# Substitutions in a minibinder against guanylate kinase

The target is guanylate kinase from Bacilli.

Target sequence: MKDNKVFVITGATGVGKTTIARYLQENYRMPRVITHTTRRPREREVNGIAYYFETDDSFENNHYLERVTYAGAKYGSSYEGLDRAWQKSQYITIVLDTAGAITYAQELGSRAIIIFVTVTSPSVLVDRVQVRGDDPHAVKQRVASPEFLRDMKLPQNLKGRAYELVNDDWSKTKTRLDLLVTDIMHGRRLPKKQLE

Starting binder sequence: KEFEFKSPSYDRNENGELGKGKTGTEEQRKEYLKDAVDSLKAVEAIINAKSKEEWDRKLNEAFEKQNVSPENQKFFNDQQKGYRDYLFQ

Structure prediction before any mutation:
Amino acid sequence: MKDNKVFVITGATGVGKTTIARYLQENYRMPRVITHTTRRPREREVNGIAYYFETDDSFENNHYLERVTYAGAKYGSSYEGLDRAWQKSQYITIVLDTAGAITYAQELGSRAIIIFVTVTSPSVLVDRVQVRGDDPHAVKQRVASPEFLRDMKLPQNLKGRAYELVNDDWSKTKTRLDLLVTDIMHGRRLPKKQLE
Amino acid sequence: KEFEFKSPSYDRNENGELGKGKTGTEEQRKEYLKDAVDSLKAVEAIINAKSKEEWDRKLNEAFEKQNVSPENQKFFNDQQKGYRDYLFQ
């Protein structure tokens, strides 16, 4: 595995990061990086699939590229998690907020392929946030959060570094994603310039 | 019909996982979703601001429309002002 890459999918909630990540995983066989958490697994969650479920002590045994504390639990992605995914494939995927994507660009340089997913206007998300099944109070709190506001625009630190991908319409987005990914995998595009 | 739709904001993570919500009526569900749509419109106005001053004005308009408490306004501003500053220089 001479030229390992991680495709970092970033952007605000609701723009389609999970759809893009799943597409890469299923159609390009890019394993998802398994991240770590100290929260207890939910009923159907299996250790080593959804997360590495850690204790407070074991969480500290990993070397994190990025980590946060959220709602009393720790979350993070680690060099160990990247290495485990790269043992399975030269190309792997992770979904991060824009702060995490900046850290990956800094720490991994050209090994991180940053894809900033956006929409032409937040109004495009109106139908998406009304999809049945999500807790509407949680949906409202998420789109009213400072993190959502942050992730709606490309951070200055990623300008010229990230590939911007507009996902107003998945069928058109899929075509653009296929072109980008195949060009990178075949060496027909260079990774974007590194931060610094 | 009741929905479970209350969760602490801290139950969400960067992978999009939500905690348990609370129950309520279909009318309450529609009201929360209307509030989410209004928040999206406010975000649109804020991100299209051409200056820090316009950004702050649009954000304050959203706080007023949504009756956001002074404590929550302060929290939001403390979290977002770095983003605003990066966007305008």

All structures here are computed, and every effect on binding is a prediction drawn from them, not a measurement.

## Helix 3 and the N-terminal loop

For the Q79->D mutant, we'd expect weaker binding than for the starting design, our first template. In binder helix 3, Q79 rests against target P146. Aspartate keeps that contact and adds a salt bridge to target R150, but the binder shifts. The ion pair may not repay the cost of stripping water from a carboxylate.

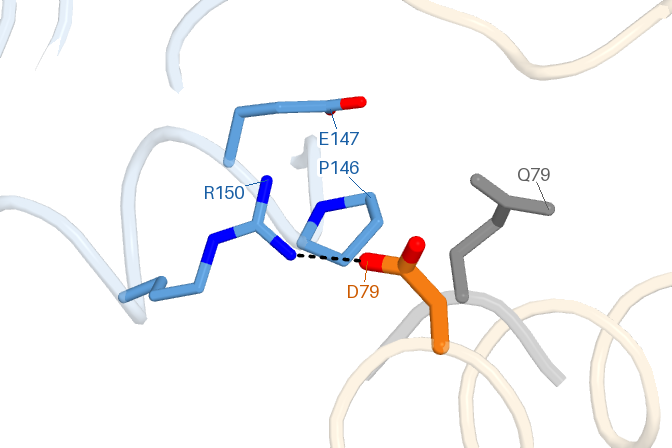
Q79->D beside target P146, E147 and R150, with the old side chain gray, the new one orange and target residues blue. These views use one predicted model apiece and draw its polar contacts as dashes; the text follows the consensus of the predictions, so the two can differ.

With D11->A, the predicted grip neither tightens nor loosens. Neither side chain at this loop position touches the target consistently, and binder F5 loses target D135 at no apparent cost. The template keeps D11.

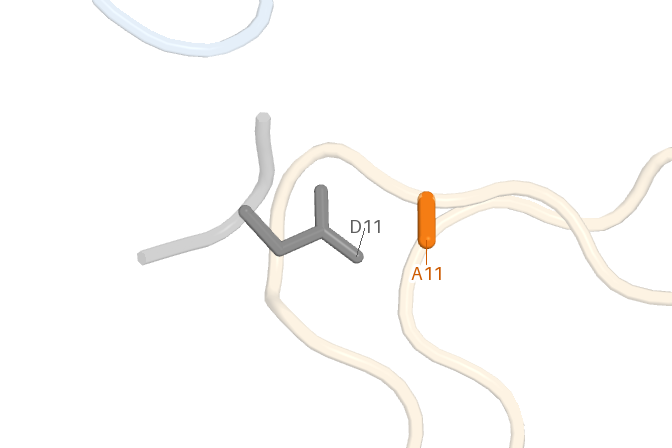
D11->A, with the old binder laid onto the new pose and no target residue near enough to draw.

E4->L leaves the design a much weaker binder in the model. This loop position has no stable target contact before or after, so local packing does not explain the loss. The binder moves: its Q80 gains target P146 and L149, while its F5 and S39 lose target D135 and A144, respectively.

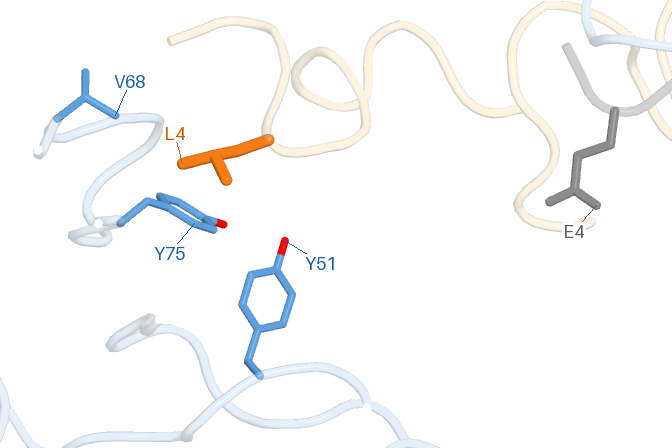
E4->L near target Y51, V68 and Y75, with the old binder laid onto the new pose.

On this prediction, F5->Y would make binding no different. In the binder's loop, F5 lies against target D135 and P136, whereas tyrosine, in a shifted pose, only grazes D135 and H137. The original packing seems to contribute little, and F5 stays.

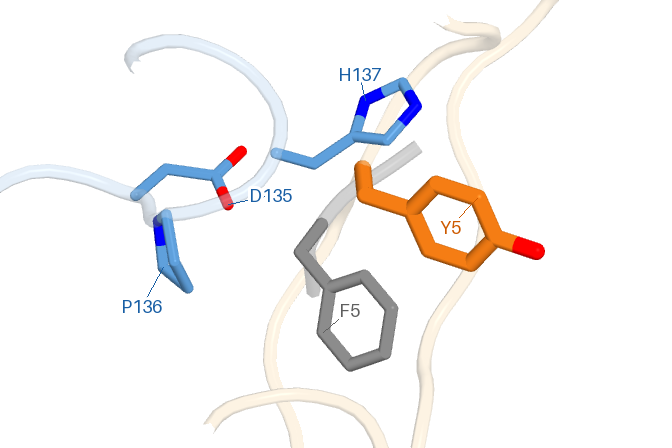
F5->Y beside target D135, P136 and H137.

## The helical face and the neighboring loop

The expected effect of F76->D is to weaken binding greatly. From binder helix 3, F76 covers target S145, P146 and L149. The mutant cannot be placed reliably, so its contacts are unknown. Presumably a short, charged side chain is a poor replacement for a ring against proline and leucine.

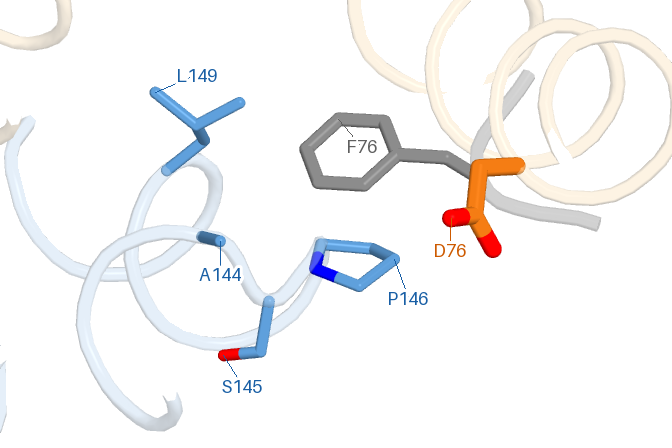
F76->D with target A144, S145, P146 and L149.

For the V37->E mutant, we'd expect binding to be weaker than the template's. Both side chains reach target V126 from binder helix 1, but glutamate brings charge to a nonpolar contact, a likely penalty. Nearby, binder L40 trades target V129 for P122, and binder I47 loses its packing against target K153.

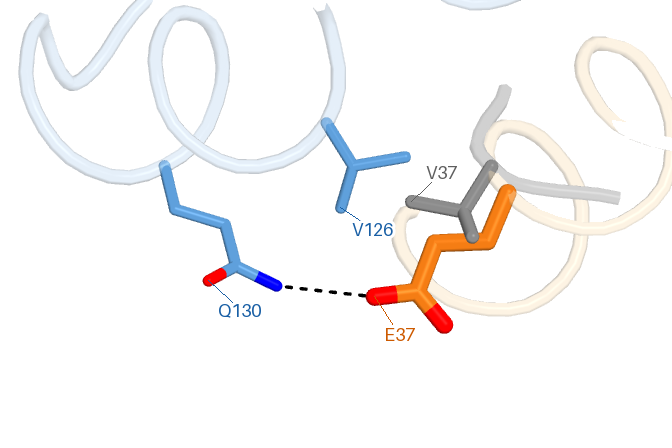
V37->E beside target V126 and Q130.

The modeled grip of the E14->Q mutant is about the same. Binder E14, in the loop, has no steady partner, and glutamine merely brushes target E66 and L96 as the pose changes. The charge appears dispensable in this template, which stays as it is.

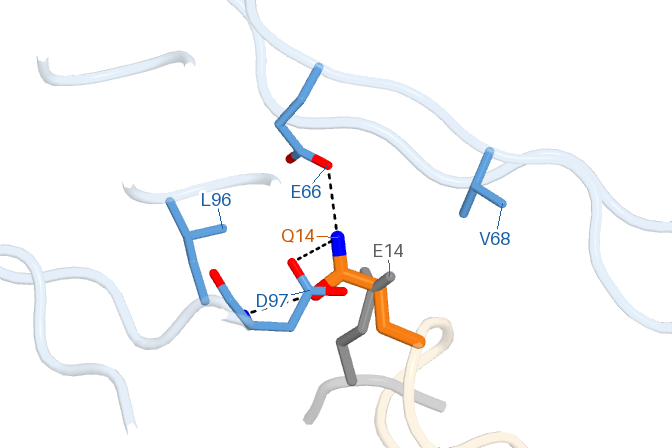
E14->Q near target E66, V68, L96 and D97.

F76->Y leaves us with a far weaker predicted binder. Tyrosine keeps target S145 and P146 and hydrogen-bonds to the backbone of A144, but loses L149. The pose shifts, with binder S39 trading target A144 for K140 and binder L40 losing target V129. Together with the aspartate mutant, this suggests that the site favors a wholly nonpolar side chain.

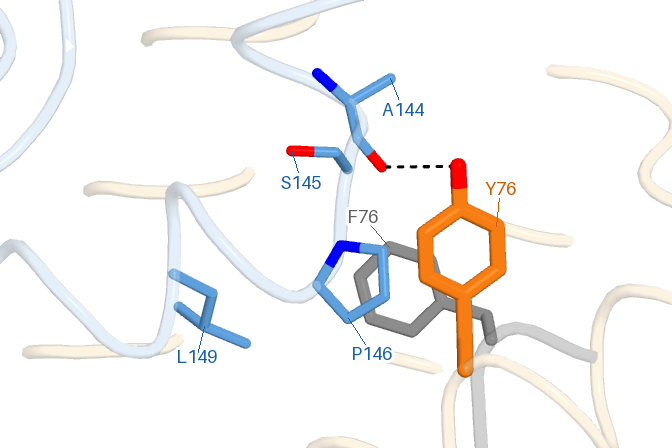
F76->Y with target A144, S145, P146 and L149.

By this prediction, Y32->F would make little difference to binding. Either ring on binder helix 1 lies against target P136 and H137, so the hydroxyl seems unnecessary. The pose moves and binder F5 loses target D135 without evident penalty. The template keeps Y32.

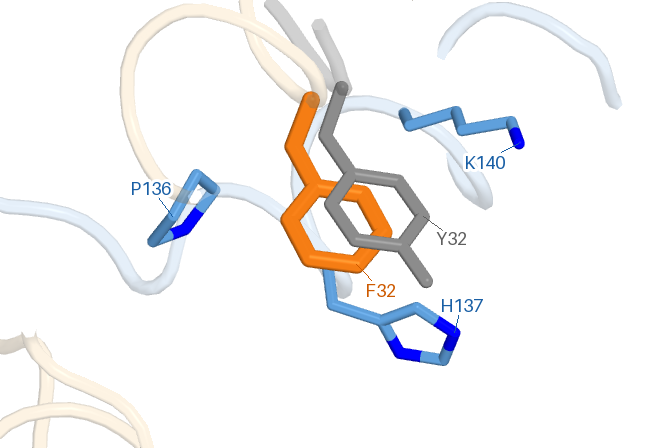
Y32->F beside target P136, H137 and K140.

What A36->R does to computed binding is weaken it severely. Binder A36, within helix 1, tucks against target K140, and the mutant has no dependable bound arrangement. Arginine is probably too large for the space, and it would also put a positive charge beside a lysine.

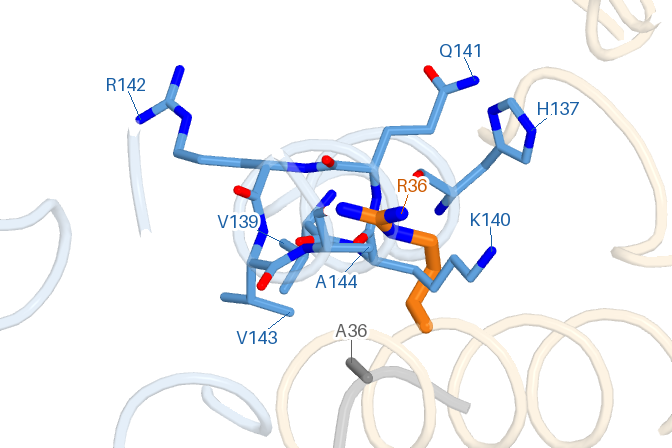
A36->R laid onto the earlier design's pose, with target residues including V139, K140 and V143.

## Position 12 in the loop

For the R12->V mutant, we'd expect binding on par with the template's. Binder R12 leans on target Y70, while valine finds no lasting partner. The pose changes and binder F5 leaves target D135. The arginine contact seems expendable, but valine offers no advantage and is not kept.

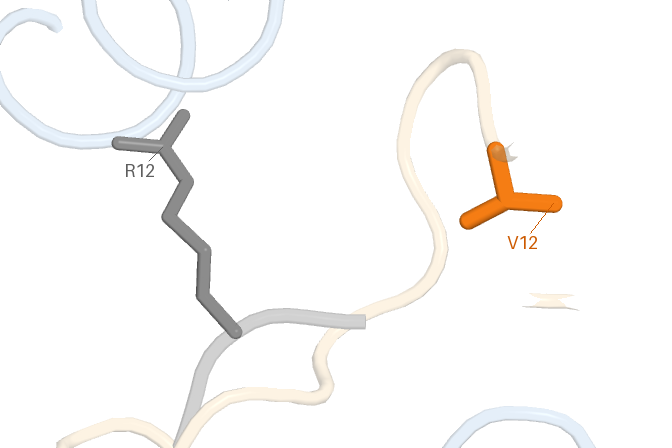
R12->V, with the old binder laid onto the new pose and no target residue within drawing range.

The predicted grip of the R12->L mutant tightens. Leucine gives up target Y70 and only skims T18 and Y51, but the binder settles differently. Its K6 now meets target Y70, and its Y10 hydrogen-bonds to target E66 and, through the backbone, Y51, while its F5 loses target D135. Valine also removes the charge without helping, so the gain plausibly comes from a loop arrangement that leucine allows. This mutant becomes the template.

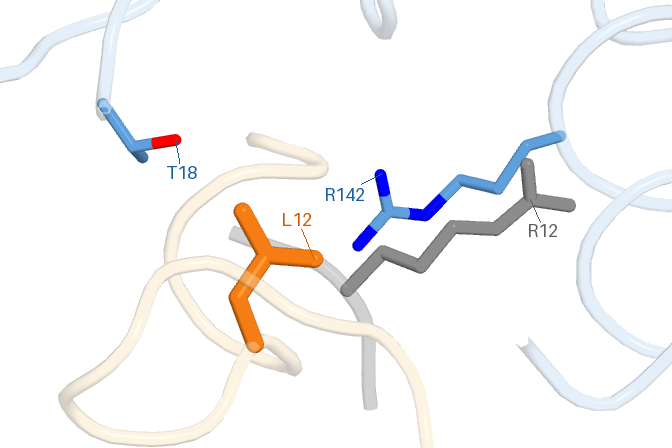
R12->L near target T18 and R142, with the old binder laid onto the new pose.

## The edges of the helical face

Y86->A makes the design a stronger binder in the model. In the current template, Y86 on binder helix 3 contacts target Q156 and hydrogen-bonds to N157, whereas alanine scarcely reaches Q156. These lost contacts do not explain the improvement. A86 is carried forward with L12.

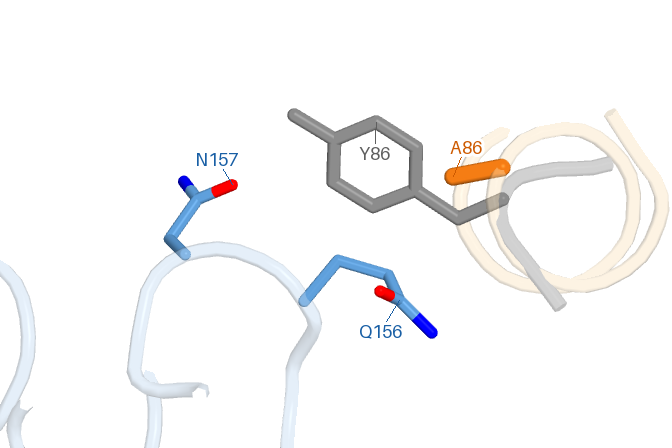
Y86->A beside target Q156 and N157.

On this prediction, K41->Y would make binding stronger. K41 on binder helix 1 has no steady contact, but tyrosine lies against target S123 and V126, plausibly extending the nonpolar interface. As the pose shifts, binder F3 gains target P146, and binder F5 and K6 gain target E147. Binder A36, V43 and I46 lose target K140, M152 and L149, respectively, so the effect may be more than local. Y41 joins the template.

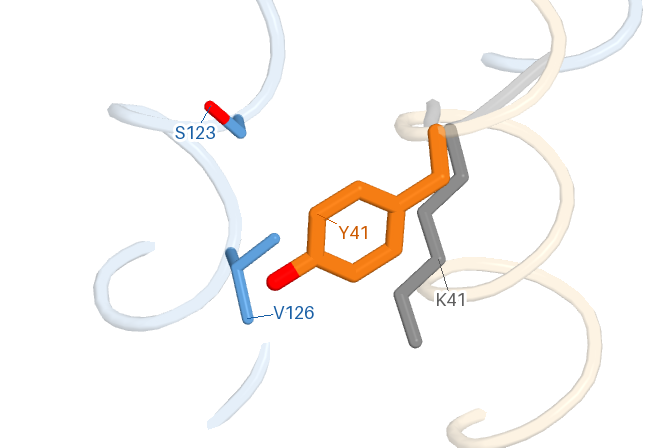
K41->Y beside target S123 and V126.

What I47->F does to predicted binding is leave it about as it is. On binder helix 1, I47 touches target L149, M152 and K153. Phenylalanine trades the first two for P122 and retains K153, including the backbone hydrogen bond. Binder D11 also loses its salt bridge to target K17, and binder L12 loses target Y75. Either hydrophobic side chain seems acceptable, and I47 stays.

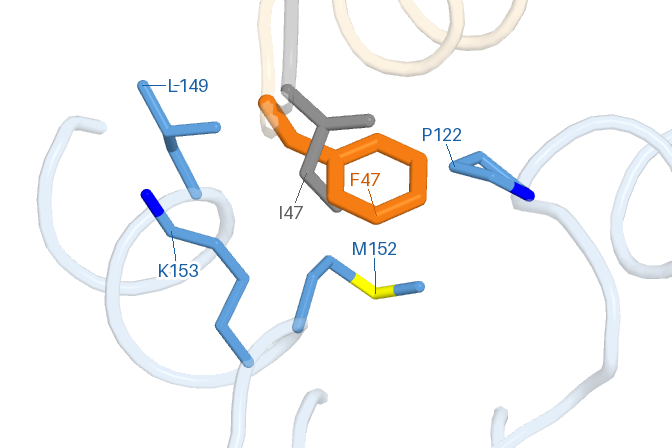
I47->F among target P122, L149, M152 and K153.

## The loop against the target's strands

For the S9->L mutant, we'd expect binding to match the template's. Binder S9 hydrogen-bonds to target E66 and pairs backbone to backbone with target D97, while leucine holds no stable contact. Binder P8, L12 and N15 also lose interactions with target V68, Y70 and Y51, respectively. The contacts do not explain why this costs so little. The template keeps S9.

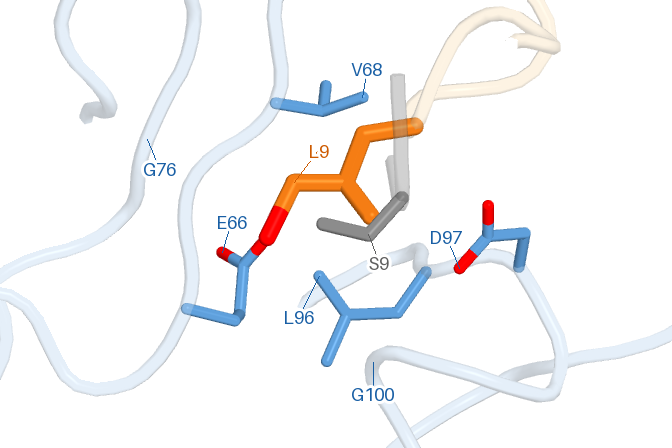
S9->L with target residues including E66, V68, L96 and D97.

## The whole interface

The best design carries R12->L, Y86->A and K41->Y. It is predicted to bind far better than the start, with a confidently modeled interface.

Final binder sequence: KEFEFKSPSYDLNENGELGKGKTGTEEQRKEYLKDAVDSLYAVEAIINAKSKEEWDRKLNEAFEKQNVSPENQKFFNDQQKGYRDALFQ

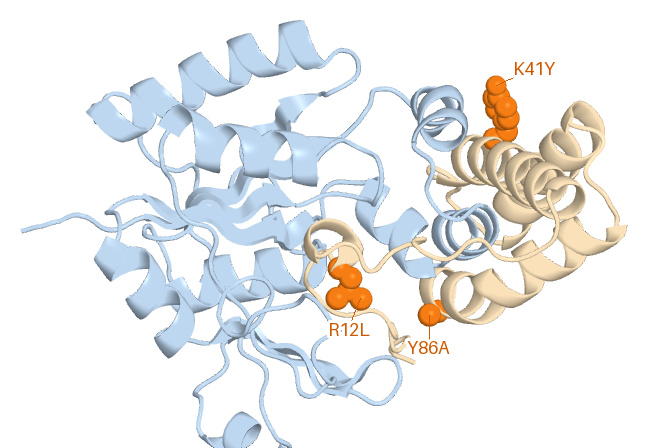
The final complex, with the target pale blue, the binder pale orange and side chains that differ from the start as orange spheres.

The predictions favor a largely nonpolar face on binder helix 1: a small residue at 36, an uncharged hydrophobe at 37 and tyrosine at 41, the latter two against target V126. Either ring tried serves at 32, and isoleucine or phenylalanine at 47. Binder L40 sits centrally among target L125, V126, V129, V143 and F148, flanked by polar contacts from binder D35 and E44, though these three positions are untested.

On helix 3, the predictions favor alanine over tyrosine at 86 and, at least in the starting pose, phenylalanine at 76 and glutamine at 79. In the binder's loop they favor leucine at 12, which ends up against target Y70 and Y75. That loop makes extensive contacts in the final model, yet it tolerates several substitutions along the way, with E4->L the sharp exception.

The models argue against arginine at binder position 36, acidic residues at 37, 76 or 79, and even an added hydroxyl at 76. A new salt bridge or hydrogen bond is not enough to improve predicted binding, so judge each alongside the packing and pose that come with it.